The target was bacterial phosphoribosylglycinamide formyltransferase, or possibly one domain of it: MSEQQIERVRRLCLALPETSEKLSHGEPTFFVVKKVFVMFANNHHDDGRIAVWLPVPPGAQPALIASSPEAYFRPPYVGHRGWVGIELGRISDDDLNYHIQVAWELIAPKRLLARRDNLP

The starting binder was a nanobody: QVQLQESGGGLVQPGSSLRLSCAASGFTDDERLSHWVRQAPGKGPEWVSIILEFNGGTNYATSVKGRFSISRDNPSKTLYLQMNSLRPEDSAVYYCARVVLDEDDDDPIPPLTDYRGQGTQVTVSS

Residues are numbered sequentially along each chain, not by an antibody scheme. Every structure and outcome here was predicted, and none was measured.

The site centred on the target helix carrying Tyr98, Gln101, Val102, Glu105 and Leu106. The binder met it with Arg32 and Leu33 from CDR1 and with Ile50, Leu52 and Phe54 from CDR2. Its long CDR3 reached a neighbouring surface, formed by the target's Lys35 and Val36 on a strand, together with Arg81 and Trp83. Each mutant was built on the current lead, initially the starting design, and compared with it.

## Mutant 1: positions 33 and 52

Changing leucine 33 to valine and leucine 52 to aspartate gave a large predicted loss. Both leucines had rested against target Val102 and Glu105. The mutant could not be placed reliably, so its contacts were unknown. Aspartate may have been repelled by Glu105, but the two mutations could not be judged separately.

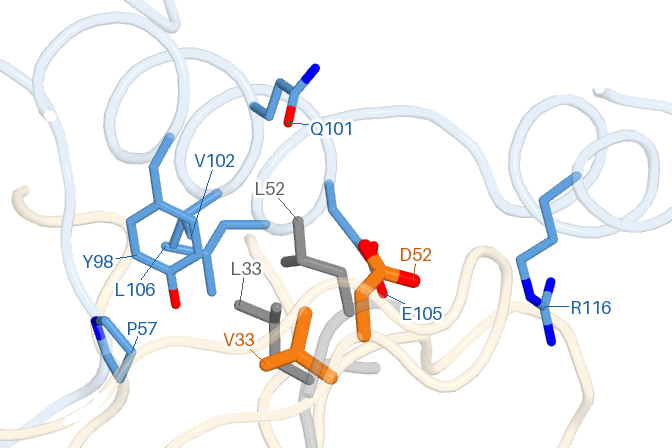
Leucine 33 to valine and leucine 52 to aspartate, overlaid on the earlier pose near target Val102 and Glu105, with old side chains gray, new ones orange and target residues blue. Throughout, dashed lines are the polar contacts of just the one model drawn; some don't hold up in repeat predictions, and the text doesn't count them.

## Mutant 2: positions 55 and 108

With asparagine 55 to arginine and proline 108 to isoleucine, predicted affinity decreased. Binder Asn55 had hydrogen-bonded to target Gln101, whereas arginine found no stable partner. Binder Ile108 kept the backbone hydrogen bond to target Val36 and added packing there, apparently too little to compensate.

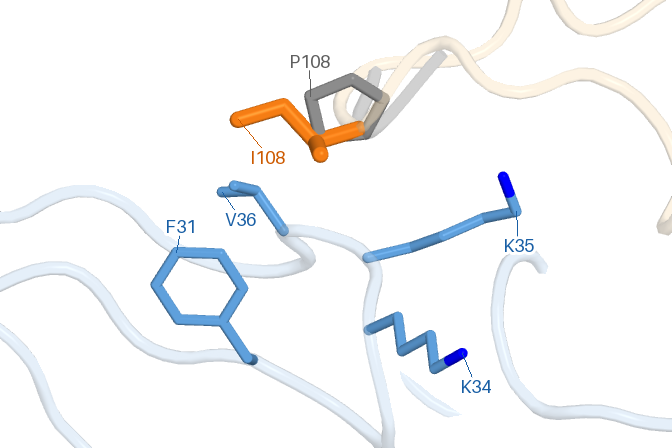
Proline 108 to isoleucine, beside target Lys35 and Val36.

## Mutant 3: positions 53 and 55

The mutant combining glutamate 53 to tryptophan with asparagine 55 to serine ranked lower. The backbone hydrogen bond from binder position 53 to target Glu105 disappeared, and the tryptophan only grazed the surface. Serine bonded to target Glu105 instead of Gln101. Binder Phe54 also left target Leu16, suggesting that CDR2 sat less snugly.

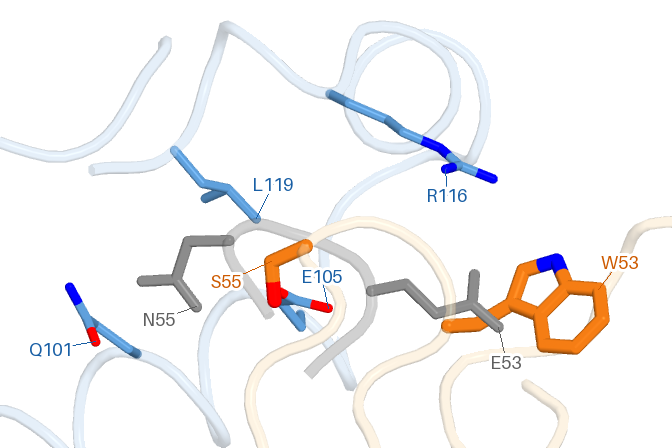
Glutamate 53 to tryptophan and asparagine 55 to serine, near target Gln101, Glu105 and Arg116.

## Mutant 4: positions 54 and 110

After phenylalanine 54 to glutamate and proline 110 to leucine, the modelled interaction got much weaker. The phenylalanine had lain against target Leu16, Gln101, Trp104 and Leu119, and the proline against target Lys35. No dependable pose emerged. Putting a charge on a largely hydrophobic patch was a plausible cause, although losing proline's rigidity may also have mattered.

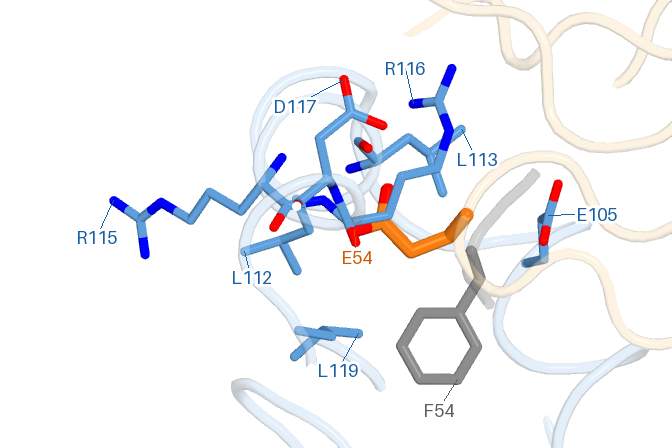
Phenylalanine 54 to glutamate, overlaid on the earlier pose near target Glu105, Arg116 and Leu119.

## Mutant 5: positions 53 and 112

Mutating glutamate 53 to tyrosine and leucine 112 to tyrosine left predicted affinity about the same. Binder Tyr53 kept its backbone bond to target Glu105 and reached Leu113. Binder Tyr112 extended beyond target Leu106 to Pro55, Val56 and Pro58, hydrogen-bonding to the Val56 backbone. Despite this broader contact, neither mutation was carried forward.

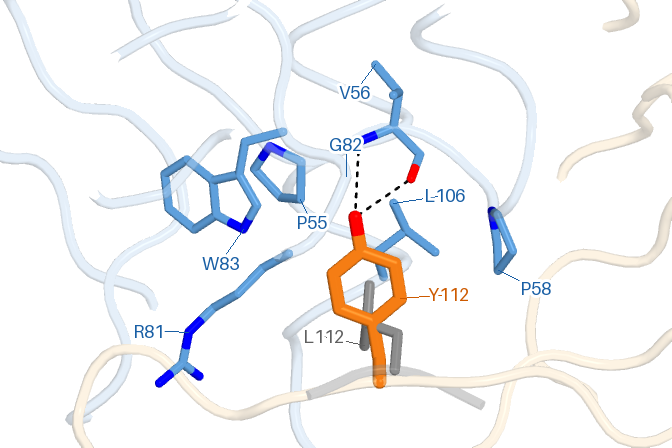
Leucine 112 to tyrosine, among target Pro55, Val56, Pro58 and Leu106.

## Mutant 6: positions 109 and 112

Isoleucine 109 to valine, paired with leucine 112 to isoleucine, ranked level with the current lead and was not kept. The smaller valine held on to target Arg81 and Trp83 but lost Val36, Met39 and Val78. Binder Ile112 added packing against target Pro55, Pro58 and Ile107, so losses and gains may have cancelled.

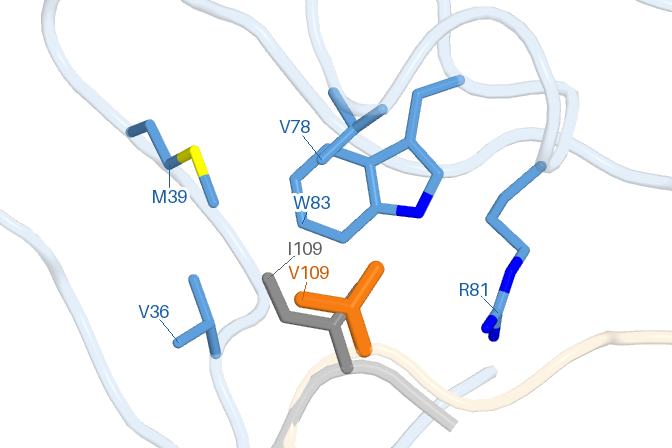
Isoleucine 109 to valine, near target Val36, Met39, Val78 and Trp83.

## Mutant 7: positions 50 and 110

A large predicted loss followed isoleucine 50 to phenylalanine and proline 110 to tryptophan. Binder position 50 exchanged target Tyr98 and Val102 for Pro57. Position 110 left target Lys35 and merely brushed Arg81 and Trp83. The bulky rings may have nudged the binder out of register, since its Arg32 also lost a hydrogen bond to target Leu106.

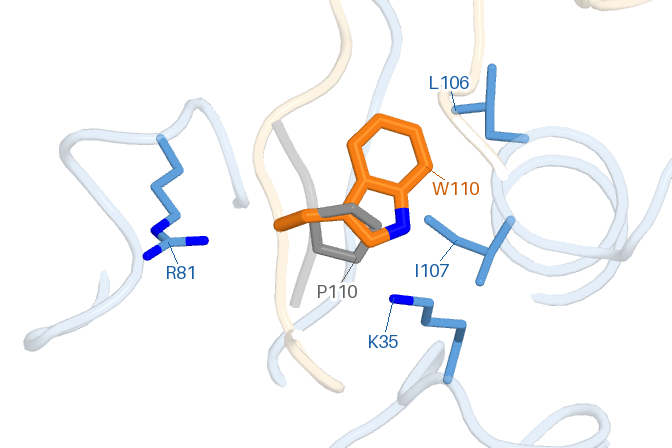
Proline 110 to tryptophan, near target Lys35, Arg81 and Ile107.

## Mutant 8: positions 55 and 101

Asparagine 55 to serine with leucine 101 to methionine produced no appreciable predicted change, and the current lead stayed. Serine again swapped target Gln101 for Glu105, while methionine retained target Ile107 and added Lys35. Losses elsewhere, including binder Arg32's bond to the target Glu105 backbone, may have offset these additions.

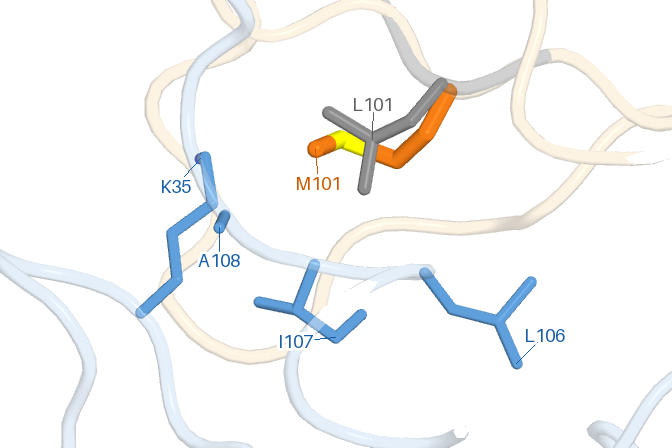
Leucine 101 to methionine, beside target Lys35 and Ile107.

## Mutant 9: positions 33 and 101

With leucine 33 to valine and leucine 101 to arginine, predicted affinity increased, and this mutant became the current lead. Valine gave up target Pro57 and Val102 but stayed against Glu105 and Leu106, gaining a backbone hydrogen bond to Glu105. Arginine preserved the packing on target Ile107 and bonded to its backbone, despite the nearby positive charge of target Lys35. Either new bond could have contributed. The result also made aspartate the likelier problem in mutant 1.

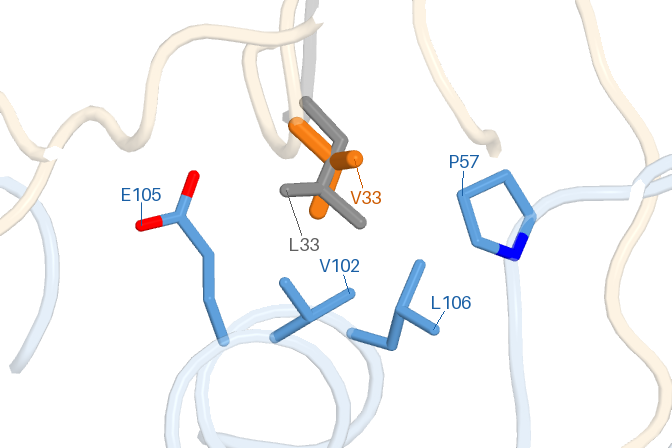
Leucine 33 to valine, near target Pro57, Val102, Glu105 and Leu106.

## Mutant 10: positions 99 and 101

The mutant carrying valine 99 to phenylalanine and arginine 101 to tryptophan was expected to be a much weaker binder. Phenylalanine added target Pro57 to the existing Pro58 and Leu106 contacts. Tryptophan lay against target Lys35 and Ile107, bonding to the backbone of Leu106 instead of Ile107. These contacts did not explain so large a loss.

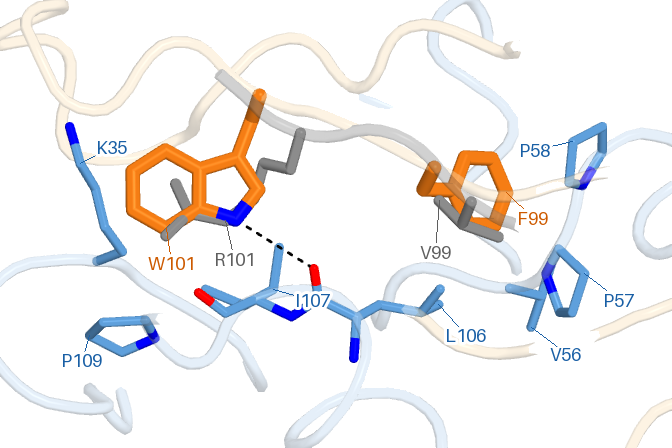
Valine 99 to phenylalanine and arginine 101 to tryptophan, near target Lys35, Pro58, Leu106 and Ile107.

## Mutant 11: positions 33 and 110

Reverting valine 33 to leucine while changing proline 110 to glutamine weakened the modelled interaction. Leucine regained target Val102 and kept the backbone bond to Glu105, and glutamine touched target Lys35 and Ile107 as proline had. The contacts offered no explanation, though CDR3 may have become more flexible without the proline.

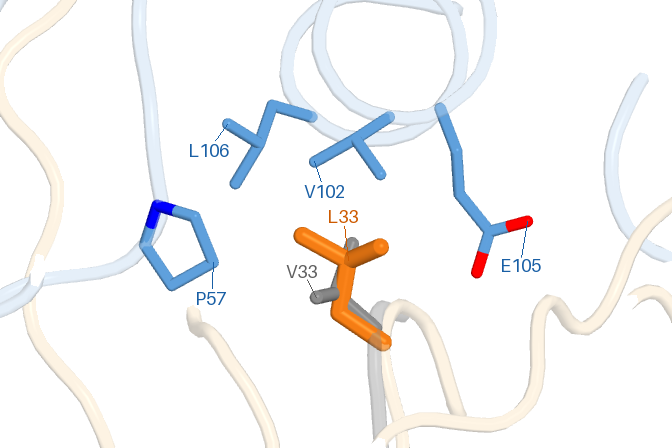
Valine 33 to leucine, beside target Val102, Glu105 and Leu106.

## Mutant 12: positions 108 and 114

Proline 108 to leucine and aspartate 114 to valine brought a predicted gain, and both joined the current lead. Neither changed partners: binder position 108 still paired with the target Val36 backbone, and 114 still met target Pro58. Valine may have suited that nonpolar ring better than a carboxylate did, but its effect was not isolated. Elsewhere, binder Asp30 and Val33 gained packing against target Lys110 and Val102, respectively.

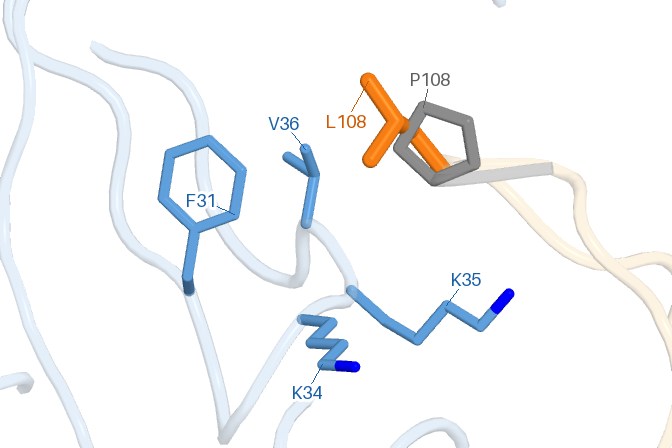
Proline 108 to leucine, near target Phe31, Lys34, Lys35 and Val36.

## Mutant 13: positions 54 and 108

Changing phenylalanine 54 to proline and leucine 108 to phenylalanine sharply decreased predicted affinity. Binder Phe54 had covered target Leu16, Gln101, Trp104, Glu105 and Arg116, whereas proline only skimmed Asp117. Binder Phe108 kept the backbone bond to target Val36. Proline, lacking both an aromatic ring and a backbone NH, was therefore the likelier cause.

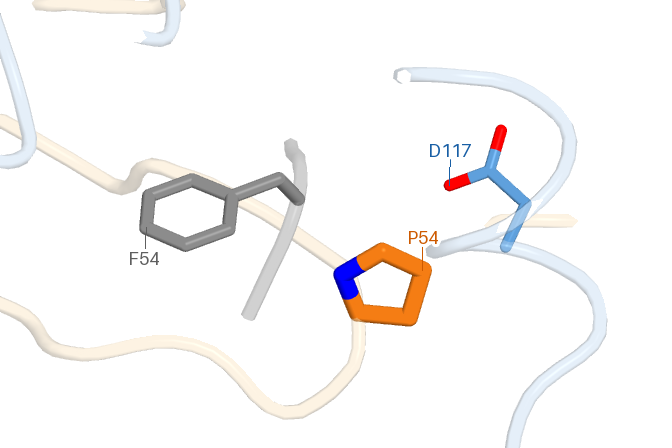
Phenylalanine 54 to proline near target Asp117, with the old binder overlaid on the new pose.

## Mutant 14: positions 52 and 106

Leucine 52 to arginine, together with aspartate 106 to serine, ranked far lower. Arginine formed a hydrogen bond with target Gln101 and a salt bridge with Glu105, but binder Arg32 and Val33 lost hydrogen bonds to the same helix. The longer side chain may have unsettled CDR1. Binder position 106 hardly reached target Lys35 before or after.

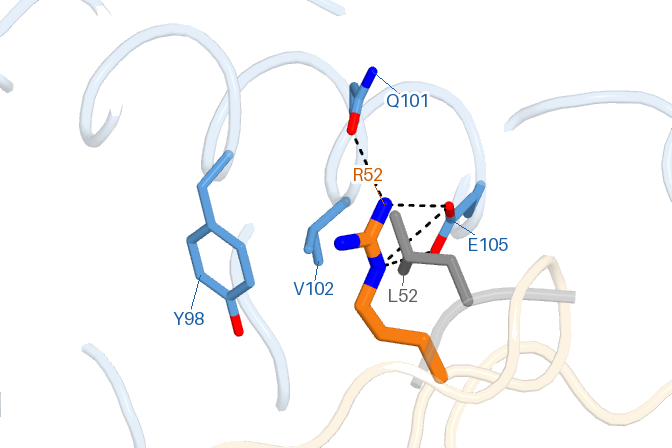
Leucine 52 to arginine, beside target Gln101, Val102 and Glu105.

## Mutant 15: positions 52 and 106

Leucine 52 to valine with aspartate 106 to glycine made the modelled interaction much weaker. Valine retained target Glu105 but no longer reached Gln101 or Val102. Glycine remained at the fringe, yet may have loosened CDR3, because binder Asp107 lost its salt bridge to target Arg81. Either mutation could have been responsible.

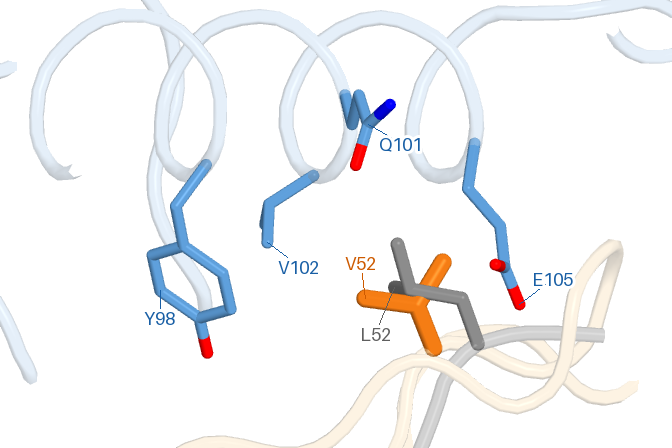
Leucine 52 to valine, near target Gln101, Val102 and Glu105.

## Mutant 16: positions 33 and 53

Valine 33 to arginine and glutamate 53 to aspartate led to a large predicted loss. Binder Arg33 bonded to the backbone of target Glu105, Leu106 and Ala108, apparently competing with binder Arg32, which lost its bonds to the first two. Binder Asp53 kept its backbone bond but brought negative charge close to target Glu105.

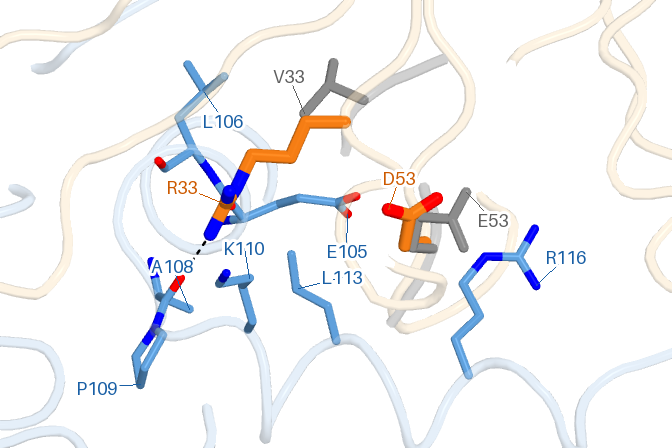
Valine 33 to arginine and glutamate 53 to aspartate, near target Glu105, Leu106 and Ala108.

## The final design and what the target favored

The best design overall was mutant 12: QVQLQESGGGLVQPGSSLRLSCAASGFTDDERVSHWVRQAPGKGPEWVSIILEFNGGTNYATSVKGRFSISRDNPSKTLYLQMNSLRPEDSAVYYCARVVRDEDDDDLIPPLTVYRGQGTQVTVSS

It carried leucine 33 to valine, leucine 101 to arginine, proline 108 to leucine and aspartate 114 to valine. It ranked far higher than the start, with a confidently predicted interface.

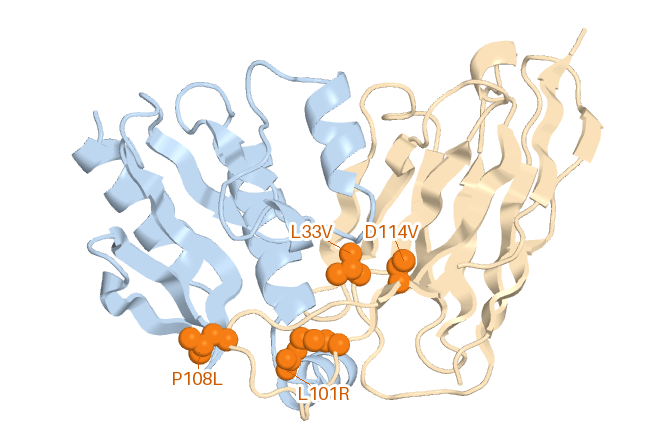
The final complex, with the target pale blue, the binder pale orange and the side chains that differ from the start as orange spheres.

Along the target helix, the predictions favored binder Arg32 bonding to the backbone of target Glu105, Leu106 and Ala108, with a compact valine beside it at 33. In CDR2 they favored aliphatic side chains at 50 and 52, specifically isoleucine and leucine, and an aromatic ring at 54 against target Leu16 and Trp104.

In CDR3, the favored arrangement had arginine at 101 bonding to the target Ile107 backbone, valines at 99 and 114 against target Pro58, and proline at 110. Binder Leu108 worked through its backbone, while Asp107 paired with target Arg81. Binder positions 109 and 112 tolerated other largely hydrophobic side chains.

Because mutations came in pairs, these preferences remained inferences. The predictions argued against charge at binder positions 33, 52 or 54, large rings at 50 or 99, and replacing Phe54, Pro110 or possibly Asp106. Added contacts alone did not ensure a predicted gain, and every mutant that cost Arg32 its bond to target Leu106 ranked far lower.